Engineer: A phenylalanine on a strand of our target, a MoaD family protein, lies in a nonpolar patch bordered by arginines. A helical minibinder is modelled against it.

The target sequence: MVSVRFYSLLRLMLGREVVELPWEAGETVRSLVQRAEQAVGSPLSRKLLDGDGVLHTGTIILVNRRNIHHLEGLETPIRDGDTVALFPPGAGG

The starting binder: SKEDLRKAAELSDAFIEGLIEAFSEVFDRVVAENPGDQAEITRKITRNMGLFVESMSKGDVASTAFRSGKISLDEYDAELDKILAEFKAAS

This is the structural model for those sequences.
């Protein structure tokens, strides 16, 4: 299982703190966000990524407490048992 | 050095985790103190998101200063601690 944890306005919008998903071989941060979006039925990708599929400025994604900017970005491999934190951009004010 | 760059990345990760943890405590407090008042919860969370974004920006400035040689690794560590403490005090 992989745990995807929602923070800040995502947690408020979704009314939940976490979704547990079966791990899939070849999973990346990018594919996990898409699967989490399908599982919760809300547009997570639009909150976290721009129209080019790049992180919005201010989006923070951690894999096991490590910022993906210090890993392989959205292509960071996900392992079975990983915890992924999704923190959306600020509201601009 | 390469070792210093690796240590700086570790300090940055710990700082961001600390900010997220501090923000989560604020989130929980705001929800608990304003039961059923979604407008007030949203207003207070949005304010604290602004403080969080400001703290991240200060962290980025400190990281740039370290990478450019303007501050030492120890000075970078101290600046991150200061930023986190200021966020906790303001939030």

Analyst: Every structure and binding effect here is computed, not measured. Each candidate is one mutation of the incumbent, the best design so far.

Engineer: Binder I20, on helix 1, touches target Y7, L62 and that phenylalanine, F87. Would binding be better or worse after I to K at position 20?

Analyst: Far worse, by prediction, with no reliable pose. Burying a charge among those side chains is probably costly.

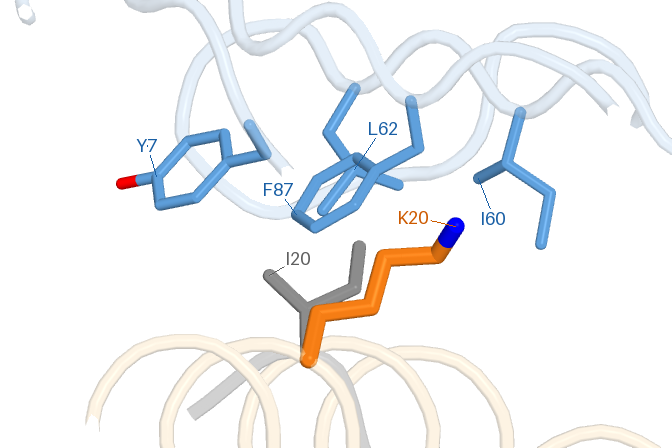
I to K at position 20, with the old side chain gray, the new one orange, and target Y7, I60, L62 and F87 blue. Only one of the repeated predictions is pictured each time, with dashes for its possible hydrogen bonds; the text counts only contacts that most of the models share.

Engineer: At the same spot, is the effect of I to F at position 20 on affinity positive, negative or null?

Analyst: Strongly negative in the model, and again the placement is uncertain. Phenylalanine is nonpolar, but its ring may be too bulky here.

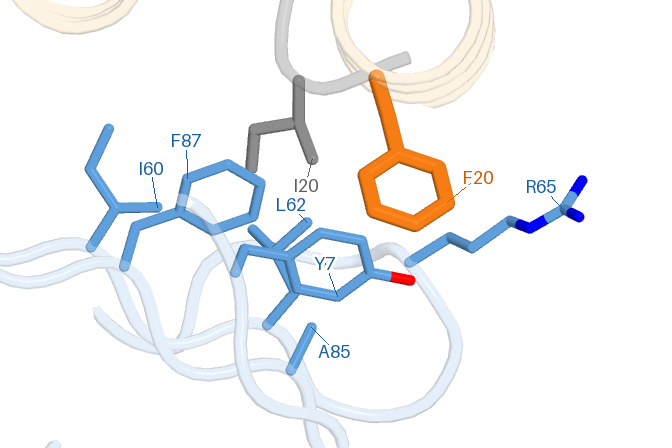
I to F at position 20, with target Y7, I60, L62, R65, A85 and F87.

Engineer: Binder I16, on helix 1, meets target I60, L62 and N67. What does I to F at position 16 do to the interaction?

Analyst: It is predicted to loosen it. The ring only grazes target R65, while binder D13 loses two hydrogen bonds and binder E17 its salt bridge. The larger group seems not to fit where isoleucine sits.

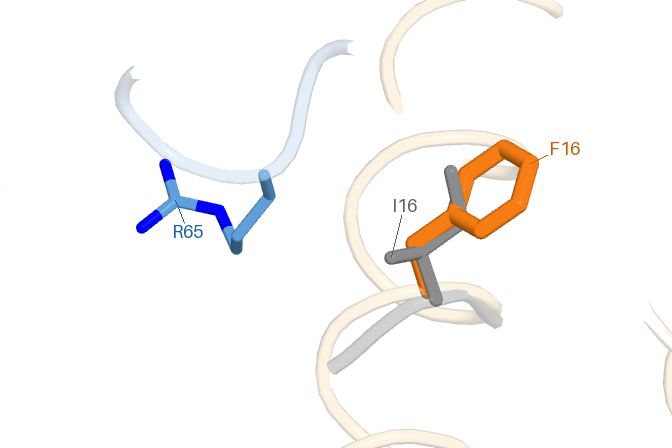
I to F at position 16, with target R65 and the old binder overlaid on the new pose.

Engineer: On helix 2, binder M49 contacts target S8, F87 and G90. Is M to W at position 49 an improvement or a regression?

Analyst: A predicted regression. Tryptophan trades target S8 for I60, and binder D13 and E17 lose those same polar links. Its bulk may disturb how the other helix sits.

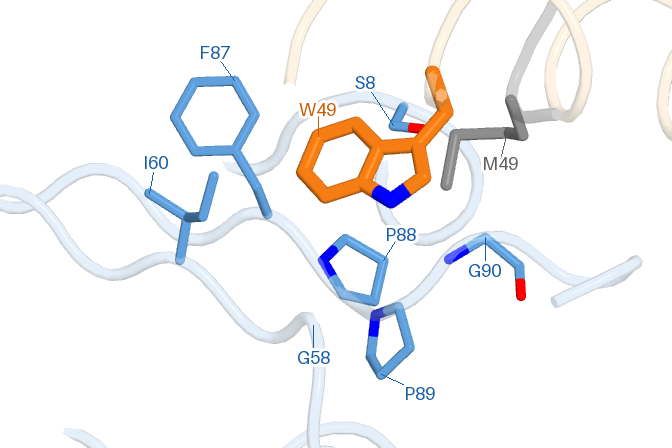
M to W at position 49, with target S8, G58, I60, F87, P88, P89 and G90.

Engineer: Take I to L at position 20, where isoleucine meets target Y7, L62 and F87. Which binds more tightly, candidate or incumbent?

Analyst: The candidate is predicted to, and becomes the incumbent. Leucine keeps target Y7 and F87, and binder F23 gains Y7, though binder D13 loses its hydrogen bonds. With the same size but a later branch point, leucine probably settles in more comfortably.

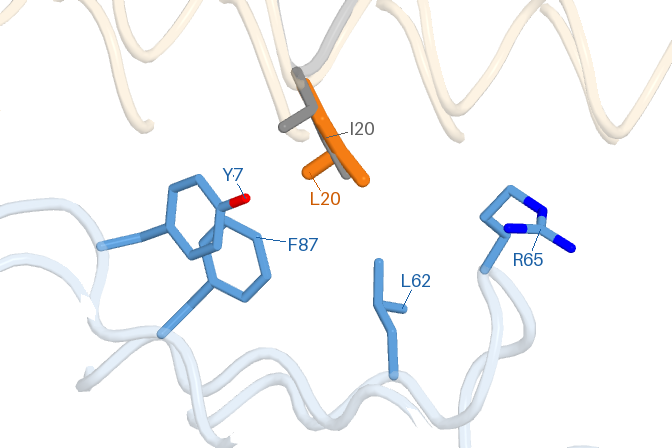
I to L at position 20, with target Y7, L62, R65 and F87 and the old binder overlaid on the new pose.

Engineer: Binder F27, on helix 1, rests against target R11 and L12. Does F to L at position 27 improve binding?

Analyst: No, predicted binding worsens. Leucine keeps only R11, and binder F23 loses target Y7. The broad ring probably covers this target helix better.

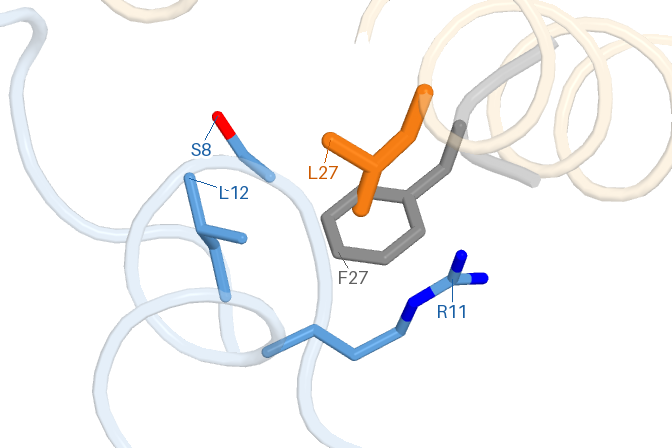
F to L at position 27, with target S8, R11 and L12.

Engineer: Binder I41, on helix 2, touches target L12. Would binding be better or worse after I to M at position 41?

Analyst: Far worse, the prediction says, and no dependable pose emerges. A branched side chain may supply firmer packing than flexible methionine, but there are no contacts to confirm that.

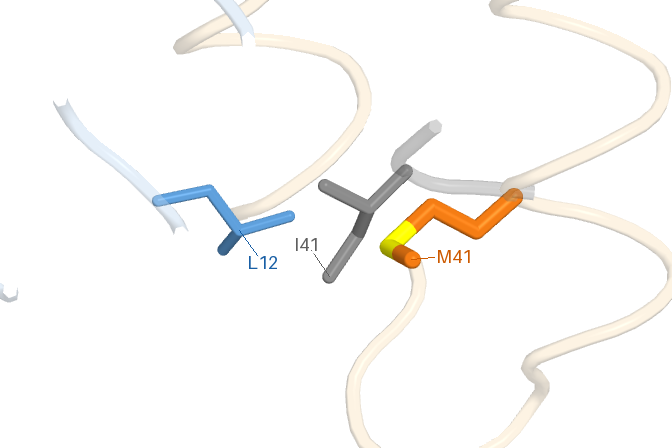
I to M at position 41, with target L12.

Engineer: Binder E17, on helix 1, lies against target R65. Is E to Q at position 17 positive, negative or null for affinity?

Analyst: Positive, as computed, so it carries forward. Glutamine keeps R65 and adds target L62, while binder A9 meets target H70 and binder D13 regains its bond to the target's N67 backbone. A neutral amide may sit beside leucine more easily than a charge does.

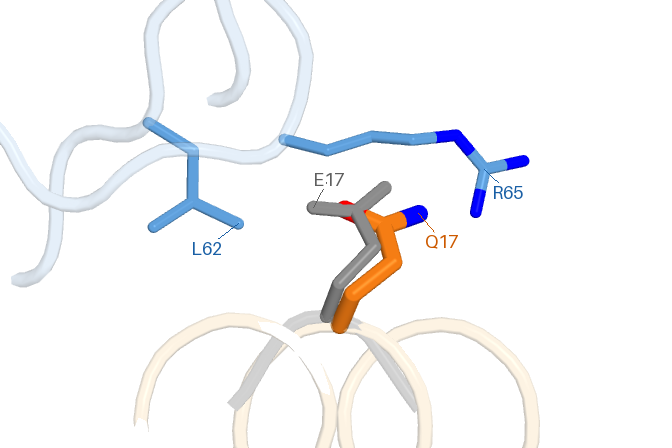
E to Q at position 17, with target L62 and R65 and the old binder overlaid on the new pose.

Engineer: Binder D28, on helix 1, forms a salt bridge with target R11. Say what D to E at position 28 does to the interaction.

Analyst: It loosens the modelled interaction greatly, leaving the pose unresolved. The charge is unchanged, so the extra length may spoil the bridge, though that hardly explains so large a drop.

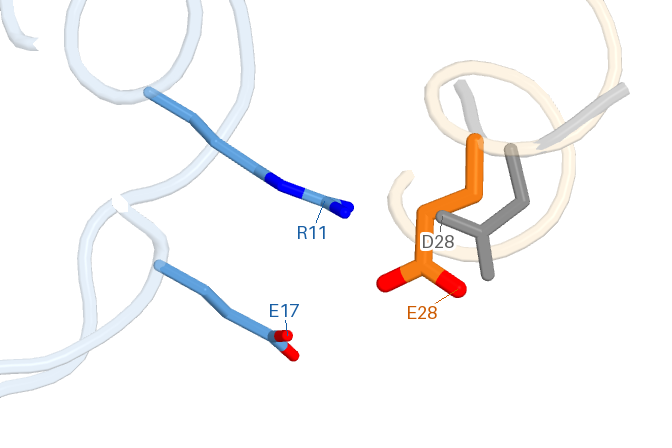
D to E at position 28, with target R11 and E17 and the candidate overlaid on the earlier pose.

Engineer: Binder D13, on helix 1, touches target R66 and hydrogen-bonds to H70 and the N67 backbone. Is D to Y at position 13 an improvement or a regression?

Analyst: A large predicted regression. Tyrosine bonds to target R65 instead, the binder shifts, and its I16 and Q17 leave target L62. Short aspartate seems to help align the helix with this loop.

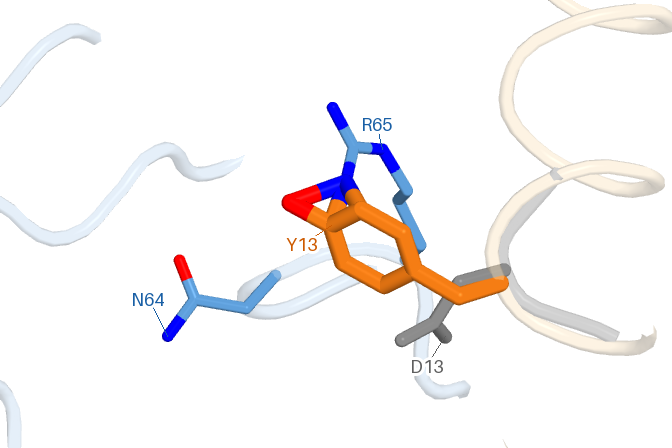
D to Y at position 13, with target N64 and R65 and the old binder overlaid on the new pose.

Engineer: Binder I45, on helix 2, contacts target L9. With I to T at position 45, does candidate or incumbent bind more tightly?

Analyst: The incumbent, by a wide predicted margin. Threonine touches target S8 and L9, but binder A9 and D13 lose contacts with target H70, R66 and N67. The loss of nonpolar bulk is a likely cause.

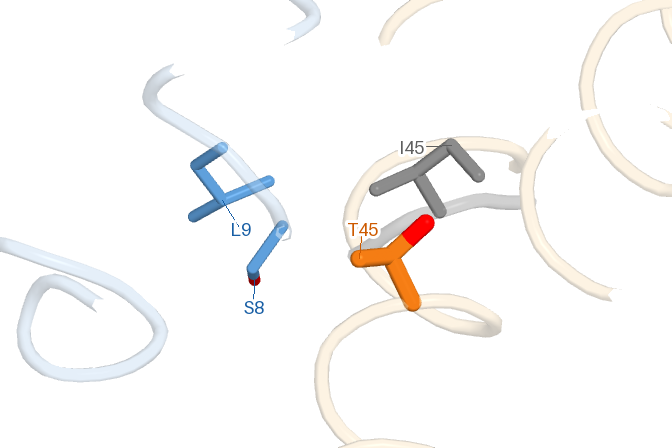
I to T at position 45, with target S8 and L9.

Engineer: With binder Q17 in place, its F27 still meets target R11 and L12. Does F to L at position 27 improve binding in this background?

Analyst: No, binding is again predicted to weaken. Leucine now touches target S8, R11 and L12, so the contacts alone don't explain it. The ring's larger surface may matter.

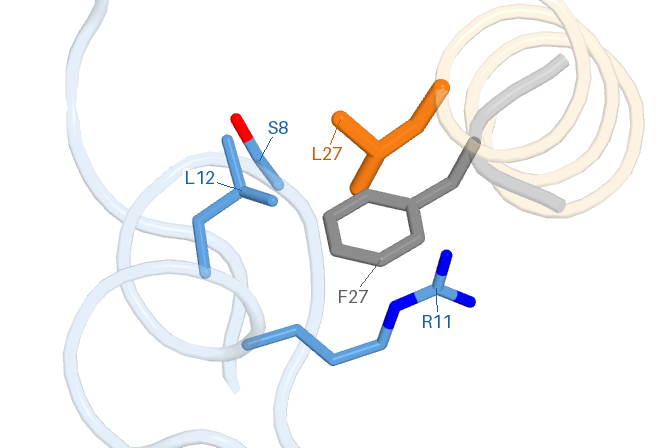
F to L at position 27 in the Q17 binder, with target S8, R11 and L12.

Engineer: Binder F52, on helix 2, covers target I60 and F87. Would binding be better or worse after F to D at position 52?

Analyst: Much worse, in the model. Aspartate makes no lasting contact, and binder F23 and M49 both lose target F87. A small charged group probably cannot cover this nonpolar surface.

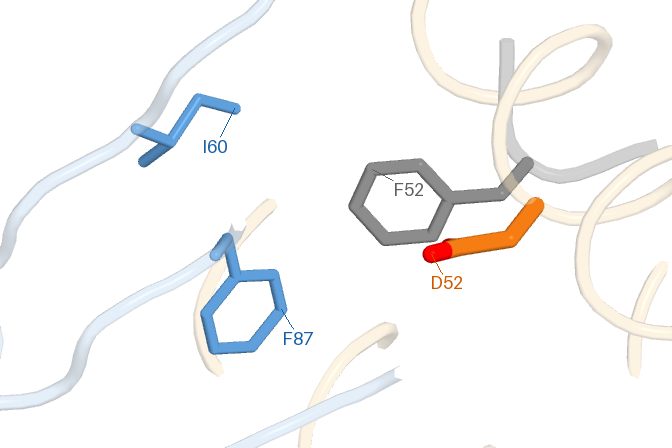
F to D at position 52, with target I60 and F87.

Engineer: Back at binder I45, against target L9, is the effect of I to V at position 45 positive, negative or null?

Analyst: Strongly negative for predicted affinity. Valine touches target S8 and L9, but binder Q17 loses target L62, and binder D28 nears the like-charged target E17. Since valine and threonine both fare badly, isoleucine's extra reach appears important.

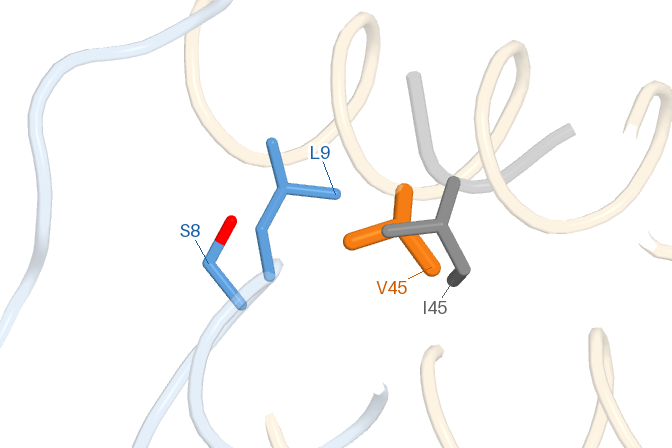
I to V at position 45, with target S8 and L9.

Engineer: Binder L20 now sits against target Y7, L62 and F87. What does L to Y at position 20 do to the interaction?

Analyst: It is expected to loosen it sharply, with no trustworthy placement. Together with phenylalanine, this suggests there is too little room for a ring.

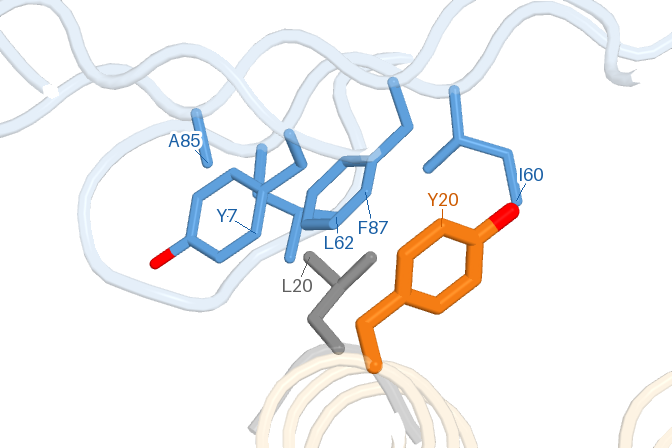
L to Y at position 20, with target Y7, I60, L62, A85 and F87.

Engineer: Is F to V at position 52, replacing the ring against target I60 and F87, an improvement or a regression?

Analyst: A large regression, as modelled. Valine reaches only F87, which binder M49 no longer touches. Nonpolar character apparently isn't enough here without size.

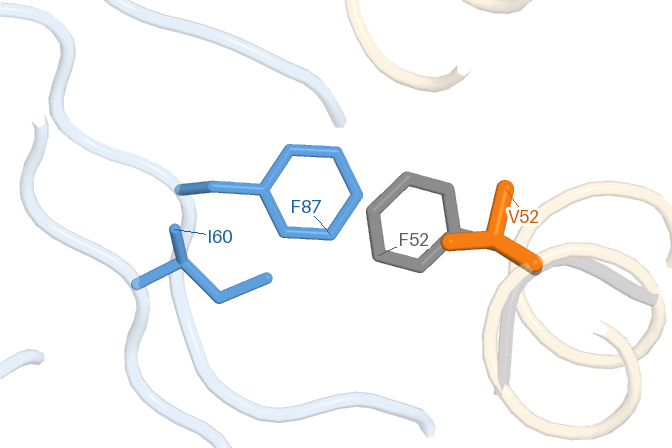
F to V at position 52, with target I60 and F87.

Engineer: Binder M49 still meets target S8, F87 and G90. Compare M to H at position 49 with the incumbent: which binds more tightly?

Analyst: The candidate, by prediction, and it takes over. Histidine hydrogen-bonds to target S8 and the P88 backbone, while binder D13 exchanges target R66 and N67 for a salt bridge with R65. A compact polar ring probably suits these loops better than methionine or bulky tryptophan.

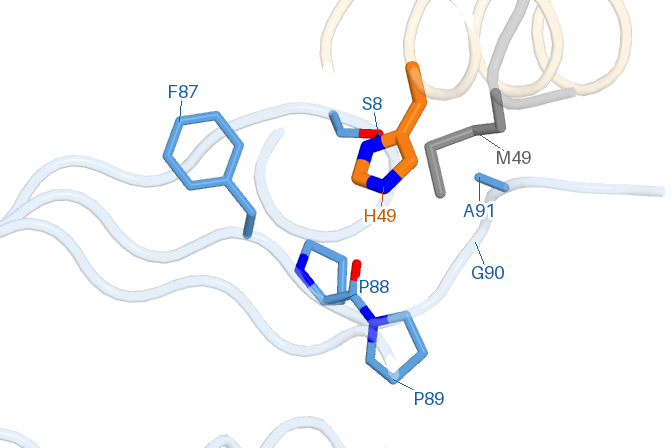
M to H at position 49, with target S8, F87, P88, P89, G90 and A91.

Engineer: Binder M56, on helix 2, touches target L62. Does M to K at position 56 improve binding?

Analyst: Yes, predicted binding improves, and the mutation stays. Lysine lies against target I60, binder A9 regains target H70, and binder D13 returns from target R65 to R66 and N67. Lysine's carbon chain may provide packing while its charge remains in water.

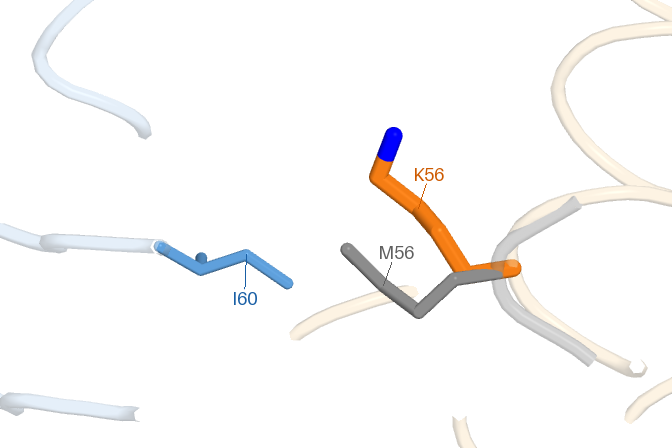
M to K at position 56, with target I60 and the old binder overlaid on the new pose.

Engineer: Which design ranks best overall?

Analyst: The binder carrying Q17, L20, H49 and K56, which has a confident modelled interface and is predicted to bind far better than the start.

Its sequence: SKEDLRKAAELSDAFIQGLLEAFSEVFDRVVAENPGDQAEITRKITRNHGLFVESKSKGDVASTAFRSGKISLDEYDAELDKILAEFKAAS

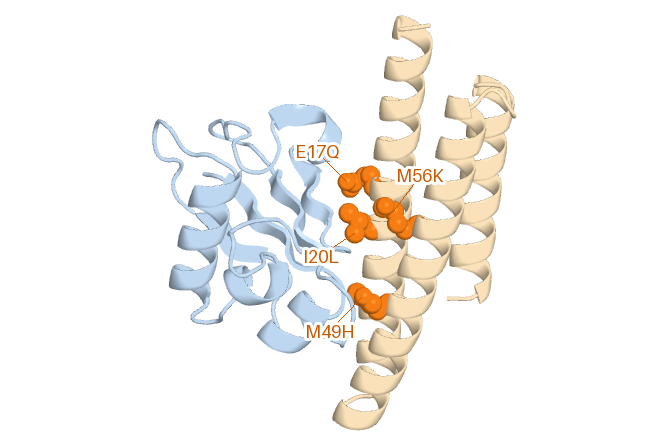
The whole final complex, with the target pale blue, the binder pale orange and side chains that differ from the start as orange spheres.

Engineer: What does this target want from a binder?

Analyst: The predictions favor a closely fitted nonpolar core. On the binder, that means leucine at 20 against target Y7, L62 and F87, and phenylalanine at 52 over target I60 and F87, supported by binder I16 and F23. Near the target's L9 to L12 helix, they favor phenylalanine at binder position 27 and isoleucines at 41 and 45.

Around that core, they favor specific polar side chains on the binder: aspartate at 13 for target N67 and H70, aspartate at 28 for target R11, glutamine at 17 beside target L62 and R65, histidine at 49 for target S8 and the backbone near G90, and lysine at 56 along target I60.

They argue against lysine or rings at 20, bulky aromatics at 13, 16 and 49, and smaller side chains at 27, 45 and 52. Even conservative mutations deserve caution, since glutamate at 28, methionine at 41 and valine at 45 each carry a large predicted cost.